# A minibinder against a bacterial HTH gntR-type domain-containing protein

## The starting design

The starting design was a 72-residue minibinder, set against a bacterial HTH gntR-type domain-containing protein. All structures and binding effects described here came from computed models of the complex, and none was measured.

Target sequence: MILGAVDLAYEALKSKILTQEYLPGMQLKELKISKELGLTRTPVREAIIRLEREGLVKTVYNRGAFVTVFSRKEIEDLFEVREALEIKALYLATRRASRDDIDTIETALKQRELLIKTGVATVDFRDAGLDFHLGIIKLSKNERLISTWQTMQSQLSLVRVTSTMIKSRYLKAFEEHKKILALVGNGDFKRAEKLLKRHISFARNNMLSSLSDDSEYHPDAGKIERSPRQAAGNGLANGFI

Starting binder sequence: MMSLRDQVLEVALEVAKRKGFSSFDQLSKEDFAEVARRLKEQGADFSAEEIRKFLRFLYGGKPVEELRKEVR

Backbone model:
Amino acid sequence: MILGAVDLAYEALKSKILTQEYLPGMQLKELKISKELGLTRTPVREAIIRLEREGLVKTVYNRGAFVTVFSRKEIEDLFEVREALEIKALYLATRRASRDDIDTIETALKQRELLIKTGVATVDFRDAGLDFHLGIIKLSKNERLISTWQTMQSQLSLVRVTSTMIKSRYLKAFEEHKKILALVGNGDFKRAEKLLKRHISFARNNMLSSLSDDSEYHPDAGKIERSPRQAAGNGLANGFI
Amino acid sequence: MMSLRDQVLEVALEVAKRKGFSSFDQLSKEDFAEVARRLKEQGADFSAEEIRKFLRFLYGGKPVEELRKEVR
Repeated sequence: MILGAVDLAYEALKSKILTQEYLPGMQLKELKISKELGLTRTPVREAIIRLEREGLVKTVYNRGAFVTVFSRKEIEDLFEVREALEIKALYLATRRASRDDIDTIETALKQRELLIKTGVATVDFRDAGLDFHLGIIKLSKNERLISTWQTMQSQLSLVRVTSTMIKSRYLKAFEEHKKILALVGNGDFKRAEKLLKRHISFARNNMLSSLSDDSEYHPDAGKIERSPRQAAGNGLANGFI
Repeated sequence: MMSLRDQVLEVALEVAKRKGFSSFDQLSKEDFAEVARRLKEQGADFSAEEIRKFLRFLYGGKPVEELRKEVR
């Protein structure tokens, strides 16, 4: 696979969106982006199309392409499908996952916990938050379920970064991940299901409570805050839920 | 799986570390050419100028110590 200009443009724009440098509702202007990246318009346009397919951008006929703004309904719908897929994957994982599969995820969680507790890593959202949920999804060993869940992964990331979470909730969500994994390893689907549903419900409600803040003035933009009014900074930690 | 962004960042950070630089703004044309050569070996064929503009677009002026936290 040869990586080219489209991949550079895609990664650059996705990063700006997920770091909130490109805010929800912002228009993506192909000529300006082309000039800033030193690329022709074609790879930039193709990158924007790819972002639209992932749900990070919406195209409005004759108006252009805009960073996605999620309504409360869209978030509720997204989390309903997320729950359905993750619960089914959880069931399949309790039946299909090997001990080695479980151990691999468990080791990653323990390493992450140590880094967080010692302050060596503040948090690396790109690998950890949705990584746990994707890990469970992959343990289902159902390729259609995996690919279907992954089509929502970028949207879940965008919702996550637009909300705010304090460090104590982040650490609690991490403890919940460890408990769910242990229950899967013991074949205890019923207890794992109850905990996962609560975990997803809390993440949904936390993100819904943050949406009203995005429509108002945010004097703390760009900082990690306990305020539900701003997703910048601390929003990357929310991916663990 | 490592994203292209993380691939580029990781290689650039390694070059900056070896040179003792605190930001990507200190890298020369030759330093970016080295980043380009290493990325090409990984299947990512970009010019040094493309890499320079990409990194400037995302990380212009930021200290490399902060960027190490973003990669791993």

The binder's third helix supplied much of the interface. Its Phe54 lay against target Leu8, Glu11 and Ala12, its Leu58 against target Ala12, Ser15 and Lys16, and its Lys53 against target Leu37. Binder Phe57 spanned two target helices, touching Ala12, Lys16, Glu36 and Leu37.

From the binder's first helix, Leu4 met target Asp7, Leu8 and Glu11, while Arg5 met Glu11. In the binder's loops, Phe46 covered target Leu3, Gly4 and Leu8, and Arg72 formed a salt bridge with target Asp127.

Every mutation below was made in the binder, and each trial was compared with the best design up to that point, called the reference.

## Trial 1: Val8Ile and Lys53Gly

Consider Val8Ile with Lys53Gly, which greatly improved predicted binding. In the first helix, Val8 had lacked a steady contact, whereas Ile8 grazed target Leu8. Gly53 only brushed target Glu36 and Leu37, giving up the lysine's packing on Leu37. Elsewhere, binder Glu50 settled against target Leu8 and binder Arg5 eased off target Glu11.

Removing a long side chain may have let the third helix seat better, although neither mutation was tested alone. Both entered the reference.

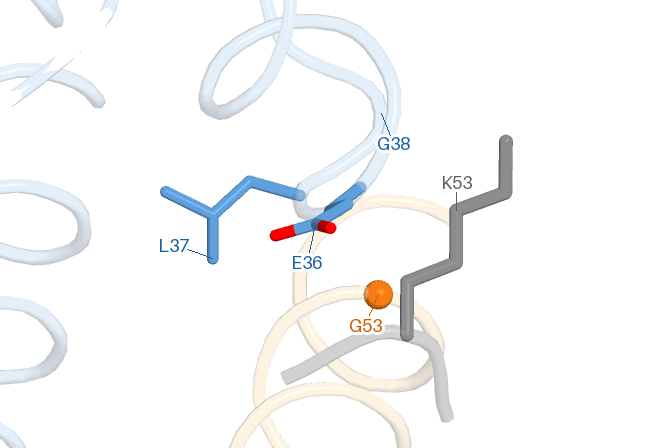
Lys53Gly near target Glu36, Leu37 and Gly38, with the old side chain gray, the new residue orange and target residues blue. The close-ups each come from a single predicted structure, whose polar contacts are dashed; the text counts only contacts that most of the models share.

## Trial 2: Glu50Ser

The Glu50Ser variant showed sharply reduced binding in the prediction. Glu50, in the third helix, had rested on target Leu8, but serine only skimmed Leu8, Leu37 and Leu39. Glutamate's methylene groups can pack against leucine, and serine was probably too short to replace them. A new contact between binder Phe57 and target Tyr22 did not compensate, and the reference stood.

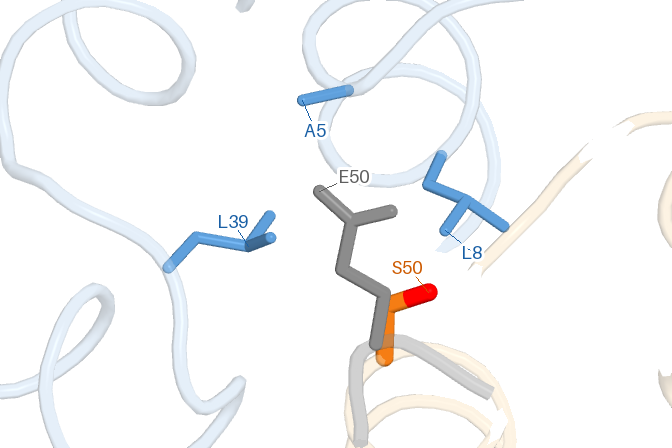
Glu50Ser beside target Ala5, Leu8 and Leu39.

## Trial 3: Arg5Lys

In summary, Arg5Lys was predicted to be roughly neutral. Both side chains lightly touched target Glu11 and Ser15 from the first helix. Exchanging one long, positive residue for another apparently preserved what little this position contributed. Arg5 was kept.

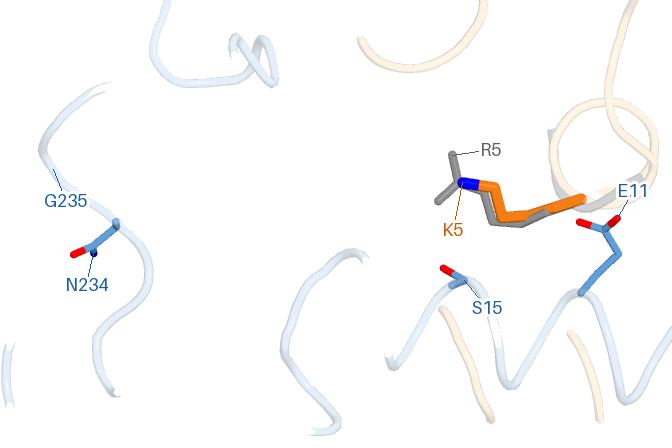
Arg5Lys with target Glu11, Ser15, Asn234 and Gly235.

## Trial 4: Ile8Val and Leu58Thr

Once Ile8Val and Leu58Thr were introduced, the design was expected to bind far more weakly. Ile8 had grazed target Leu8, and Leu58 had covered target Ala12, Ser15 and Lys16, but the variant could not be placed reliably. Threonine is shorter, more polar and less suited to a helix than leucine, which could explain the loss, though the return to Val8 may have contributed. Neither was retained.

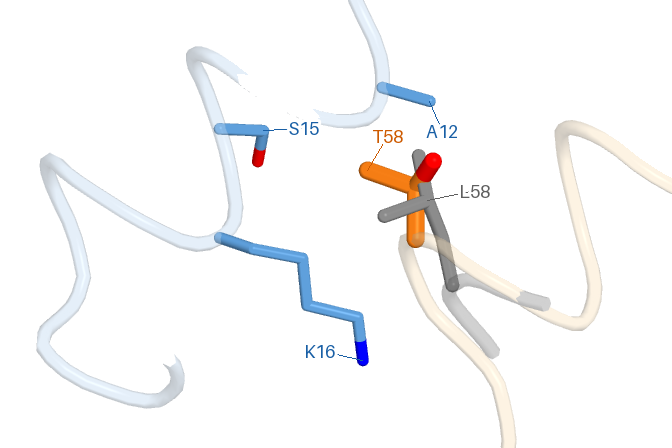
Leu58Thr beside target Ala12, Ser15 and Lys16.

## Trial 5: Gly53Ala and Val71Leu

Modelling estimated that Gly53Ala with Val71Leu diminished binding. Ala53 pressed on target Leu37, which glycine had only brushed, while loop position 71 had no steady contact with either side chain. Even a methyl group at 53 may have hindered seating, as lysine perhaps had, but its effect was not separated from that of Leu71. The pair was dropped.

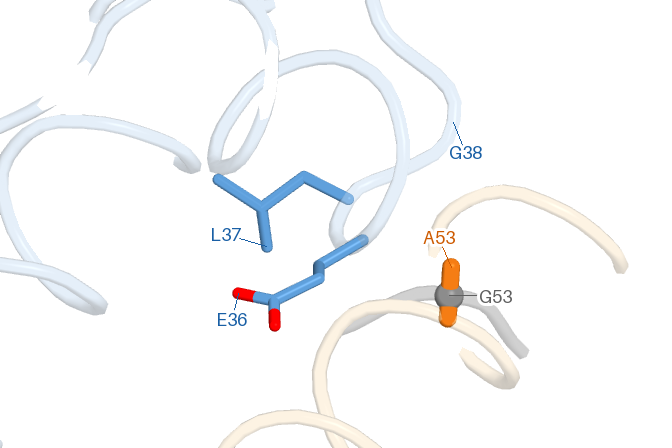
Gly53Ala near target Glu36, Leu37 and Gly38.

## Trial 6: Phe57Trp

Phe57Trp registered a steep fall in predicted affinity. Phe57 had fitted among target Ala12, Lys16, Glu36 and Leu37, with its backbone hydrogen-bonded to Lys16. With tryptophan, no dependable arrangement emerged. The larger ring system may not have fitted between the two target helices, and Phe57 stayed.

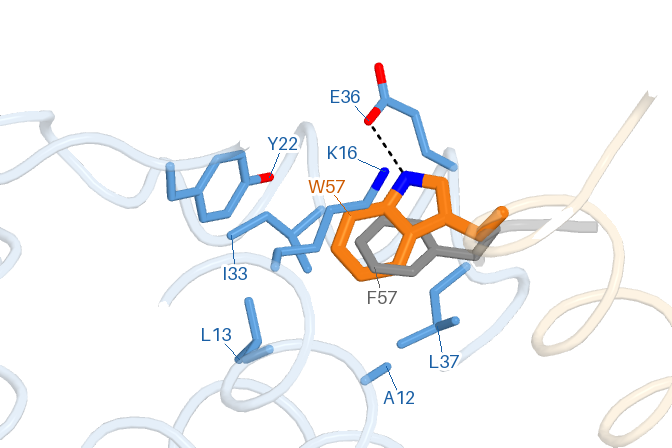
Phe57Trp among target Ala12, Leu13, Lys16, Tyr22, Ile33, Glu36 and Leu37.

## Trial 7: Phe46Lys and Arg56Gln

Consider next Phe46Lys with Arg56Gln, which greatly worsened computed binding. Phe46 had covered target Leu3, Gly4 and Leu8, while Arg56, in the third helix, had just reached target Lys35 and Glu36. The variant's position on the target was uncertain. Lysine was plausibly a poor match for the nonpolar patch, though losing arginine's charge near Glu36 could also have mattered. The reference was unchanged.

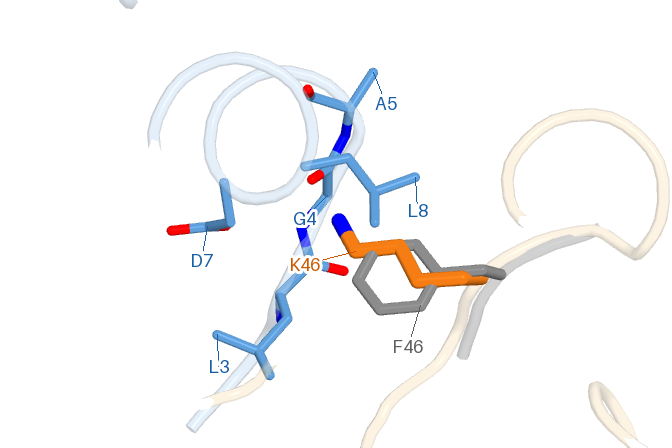
Phe46Lys, with the variant laid onto the earlier design's pose, near target Leu3, Gly4, Ala5, Asp7 and Leu8.

## Trial 8: Phe46Arg and Glu50Asp

The variant carrying Phe46Arg and Glu50Asp showed much weaker predicted binding. Both original residues had leaned on target Leu8, and their replacements yielded no trustworthy complex. Arginine brought charge to a nonpolar contact and aspartate shortened the reach of position 50, so either could have uncovered that leucine. Both were discarded.

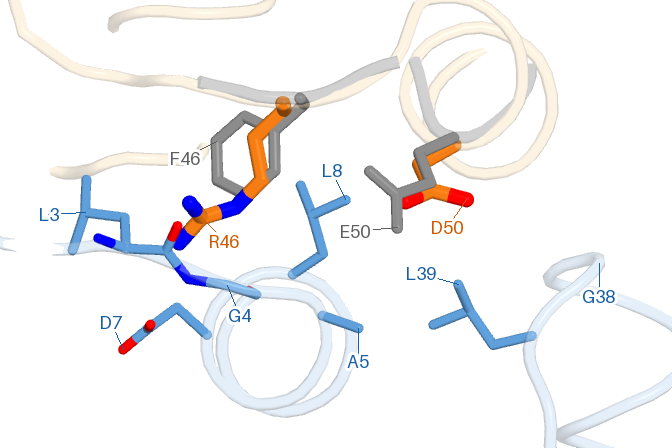
Phe46Arg and Glu50Asp, with the variant laid onto the earlier design's pose, near target Leu3, Gly4, Ala5, Asp7, Leu8, Gly38 and Leu39.

## Trial 9: Glu70Val

Glu70Val amounted to a predicted improvement. In the binder's C-terminal loop, Glu70 had made no lasting contact, whereas Val70 lightly touched target Asp124. Removing a negative charge near an aspartate may have eased repulsion, since so faint a contact explained little by itself. Val70 joined the reference.

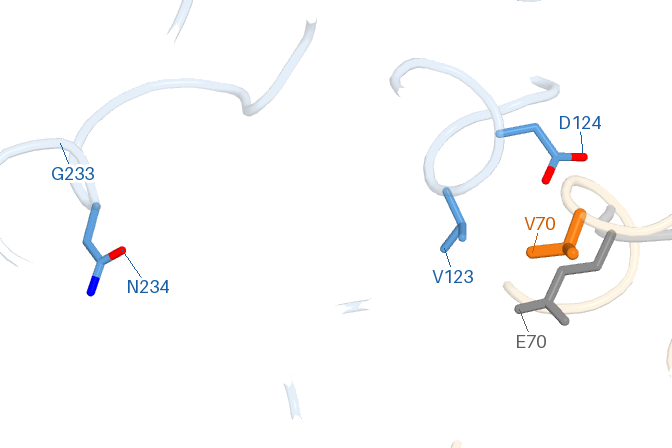
Glu70Val with target Val123, Asp124, Gly233 and Asn234.

## Trial 10: Leu4His and Glu50Phe

With Leu4His and Glu50Phe in place, the design became a weaker binder in the model. Leu4 had lain against target Asp7 and Glu11, and Glu50 against target Leu8, but the binder now sat differently. His4 made a backbone-to-backbone hydrogen bond with target Gln20, hydrogen-bonded to the backbone of Glu21 and touched Leu23. Phe50 met target Leu23, Gly25, Met26, Gly239 and Phe240.

These new contacts apparently did not make up for leaving the original arrangement, and neither mutation was kept.

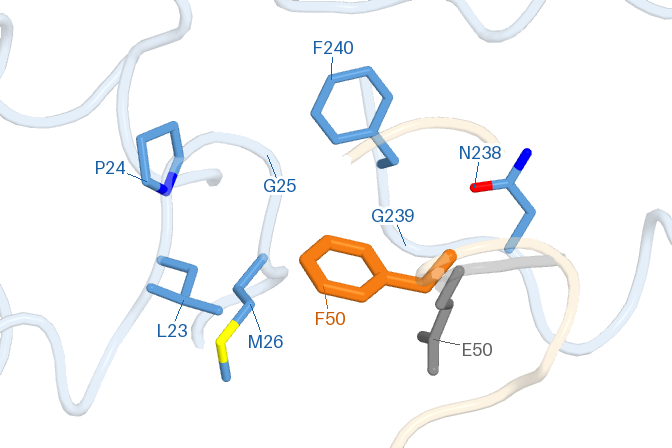
Glu50Phe, with the old binder laid onto the new pose, near target Leu23, Pro24, Gly25, Met26, Asn238, Gly239 and Phe240.

## Trial 11: Glu50Ser alongside Val70

The model estimated that Glu50Ser, now made in the reference carrying Val70, greatly diminished binding. Glu50 had again rested on target Leu8, and this time the serine variant had no reliable placement. This agreed with the idea that serine lacked the necessary reach, and Glu50 remained.

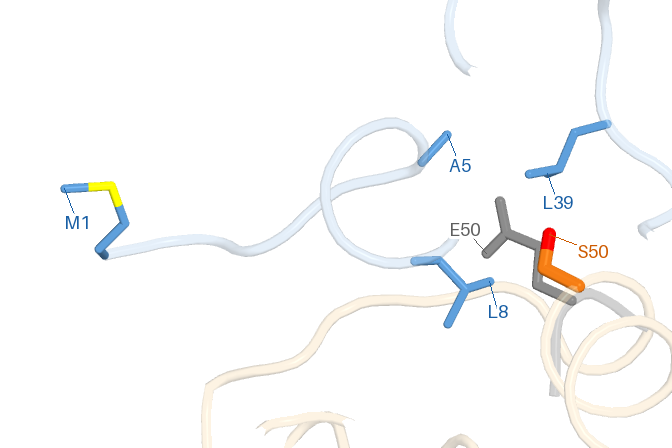
Glu50Ser beside target Met1, Ala5, Leu8 and Leu39.

## Trial 12: Leu4Tyr

For Leu4Tyr, predicted affinity went down. Tyrosine lay against target Asp7 and Glu11 just as leucine had, so the contacts did not explain the difference. The reference kept Leu4.

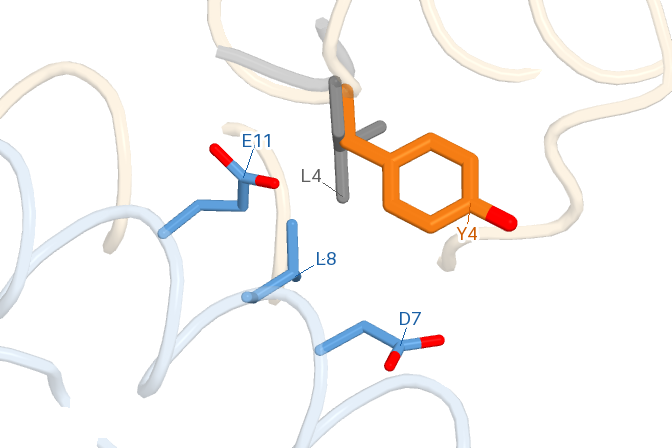
Leu4Tyr beside target Asp7, Leu8 and Glu11.

## Trial 13: Leu4Ala

Now take Leu4Ala, which severely worsened predicted binding. Alanine still met target Asp7 but no longer reached Glu11. Binder Glu50 lost its packing on target Leu8, and the reference's salt bridge from binder Lys62 to target Glu21 disappeared. Meanwhile, target Leu3 gained backbone hydrogen bonds with binder Gly43 and Asp45, and packing from binder Ala44.

Taken with the tyrosine result, this suggested that leucine's size and shape helped hold the wider interface in place. Alanine was not adopted.

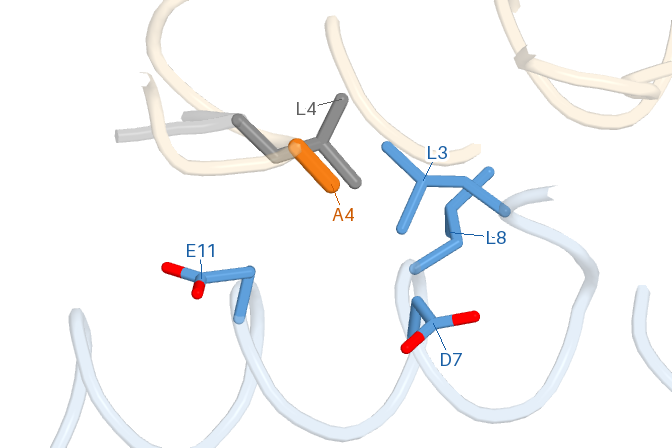
Leu4Ala near target Leu3, Asp7, Leu8 and Glu11.

## Trial 14: Phe57Leu

The Phe57Leu variant showed far weaker modelled binding. Where phenylalanine had bridged target Ala12 and Lys16 to Glu36 and Leu37, leucine gave no convincing complex. Since both a larger and a smaller hydrophobic residue fared badly, the site probably favored the particular shape of a phenyl ring. Phe57 was retained.

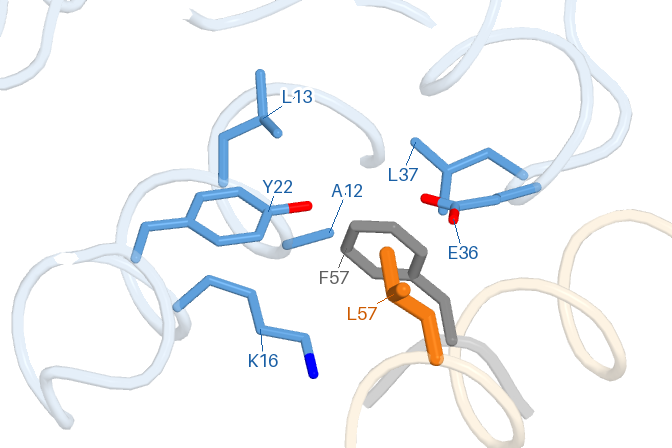
Phe57Leu among target Ala12, Leu13, Lys16, Tyr22, Glu36 and Leu37.

## Trial 15: Lys69Leu

The prediction for Lys69Leu was, in short, an improvement. Lys69, in the C-terminal loop, had rested on target Ala121, whereas Leu69 had no steady partner. The binder shifted, and its Arg68 came to lie against target Thr122. The benefit was therefore probably indirect, perhaps arising from a rearranged loop. Leu69 was carried into the reference.

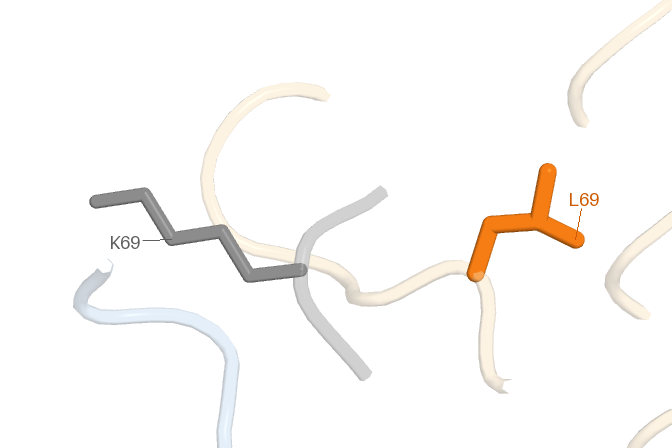
Lys69Leu, with the old binder laid onto the new pose and no target residue near enough to be drawn.

## Trial 16: Phe46Val and Glu50Ser

Once Phe46Val and Glu50Ser were introduced, expected binding became much weaker. Val46 kept target Gly4 and Leu8 but lost Leu3, and Ser50 traded packing on Leu8 for glancing contacts with Leu8, Leu37, Gly38 and Leu39. Binder Leu4 left target Glu11 for Leu3 and Leu8, and binder Gly43 gained a backbone hydrogen bond with Leu3. Binder Arg5 lost a hydrogen bond to target Ser15, and binder Lys62 lost its salt bridge to target Glu21.

Serine alone had already been costly, so valine's share remained unclear. Neither mutation was kept.

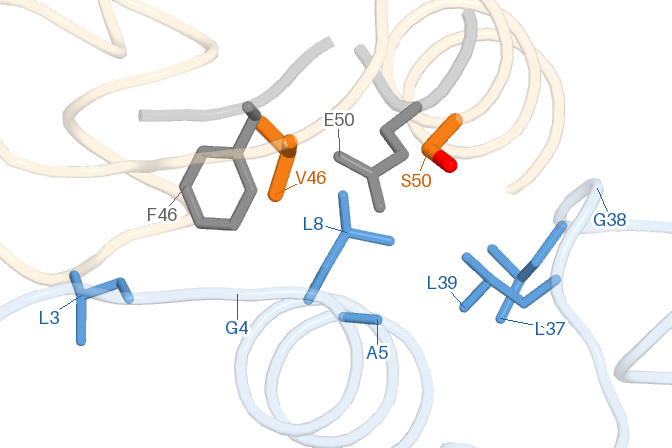
Phe46Val and Glu50Ser with target Leu3, Gly4, Ala5, Leu8, Leu37, Gly38 and Leu39.

## The final design

The best design combined Val8Ile, Lys53Gly, Lys69Leu and Glu70Val. It was predicted to bind far better than the start, and its interface was modelled with confidence.

Final binder sequence: MMSLRDQILEVALEVAKRKGFSSFDQLSKEDFAEVARRLKEQGADFSAEEIRGFLRFLYGGKPVEELRLVVR

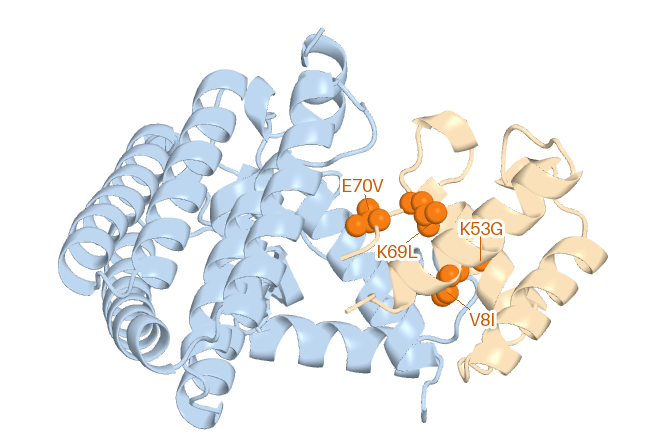
The whole final complex, with the target pale blue, the binder pale orange and side chains that differ from the start as orange spheres.

## What this target wanted from a binder

The predictions favored a hydrophobic binder face along the target's first helix and the loop before it. Phe46 covered the patch at target Leu3, Gly4 and Leu8, Phe54 and Leu58 flanked target Ala12, and Phe57 reached across to target Leu37. Single mutations supported phenylalanine at binder position 57, leucine at 4 and the longer glutamate over serine at 50. Phe46 and Leu58 were changed only alongside other residues, and Phe54 was never varied.

Around this core, binder Arg5 hydrogen-bonded to target Ser15, Lys62 paired with target Glu21 and Arg68 rested on target Thr122. The predicted gains came from outside the main packing residues: glycine at 53 together with isoleucine at 8, and nonpolar residues in place of charged ones at 69 and 70.

The predictions argued against resizing Phe57 or Leu4 and against shortening Glu50. More tentatively, because the mutations came in pairs, they disfavored a positive charge at 46, threonine at 58 and a side chain at 53.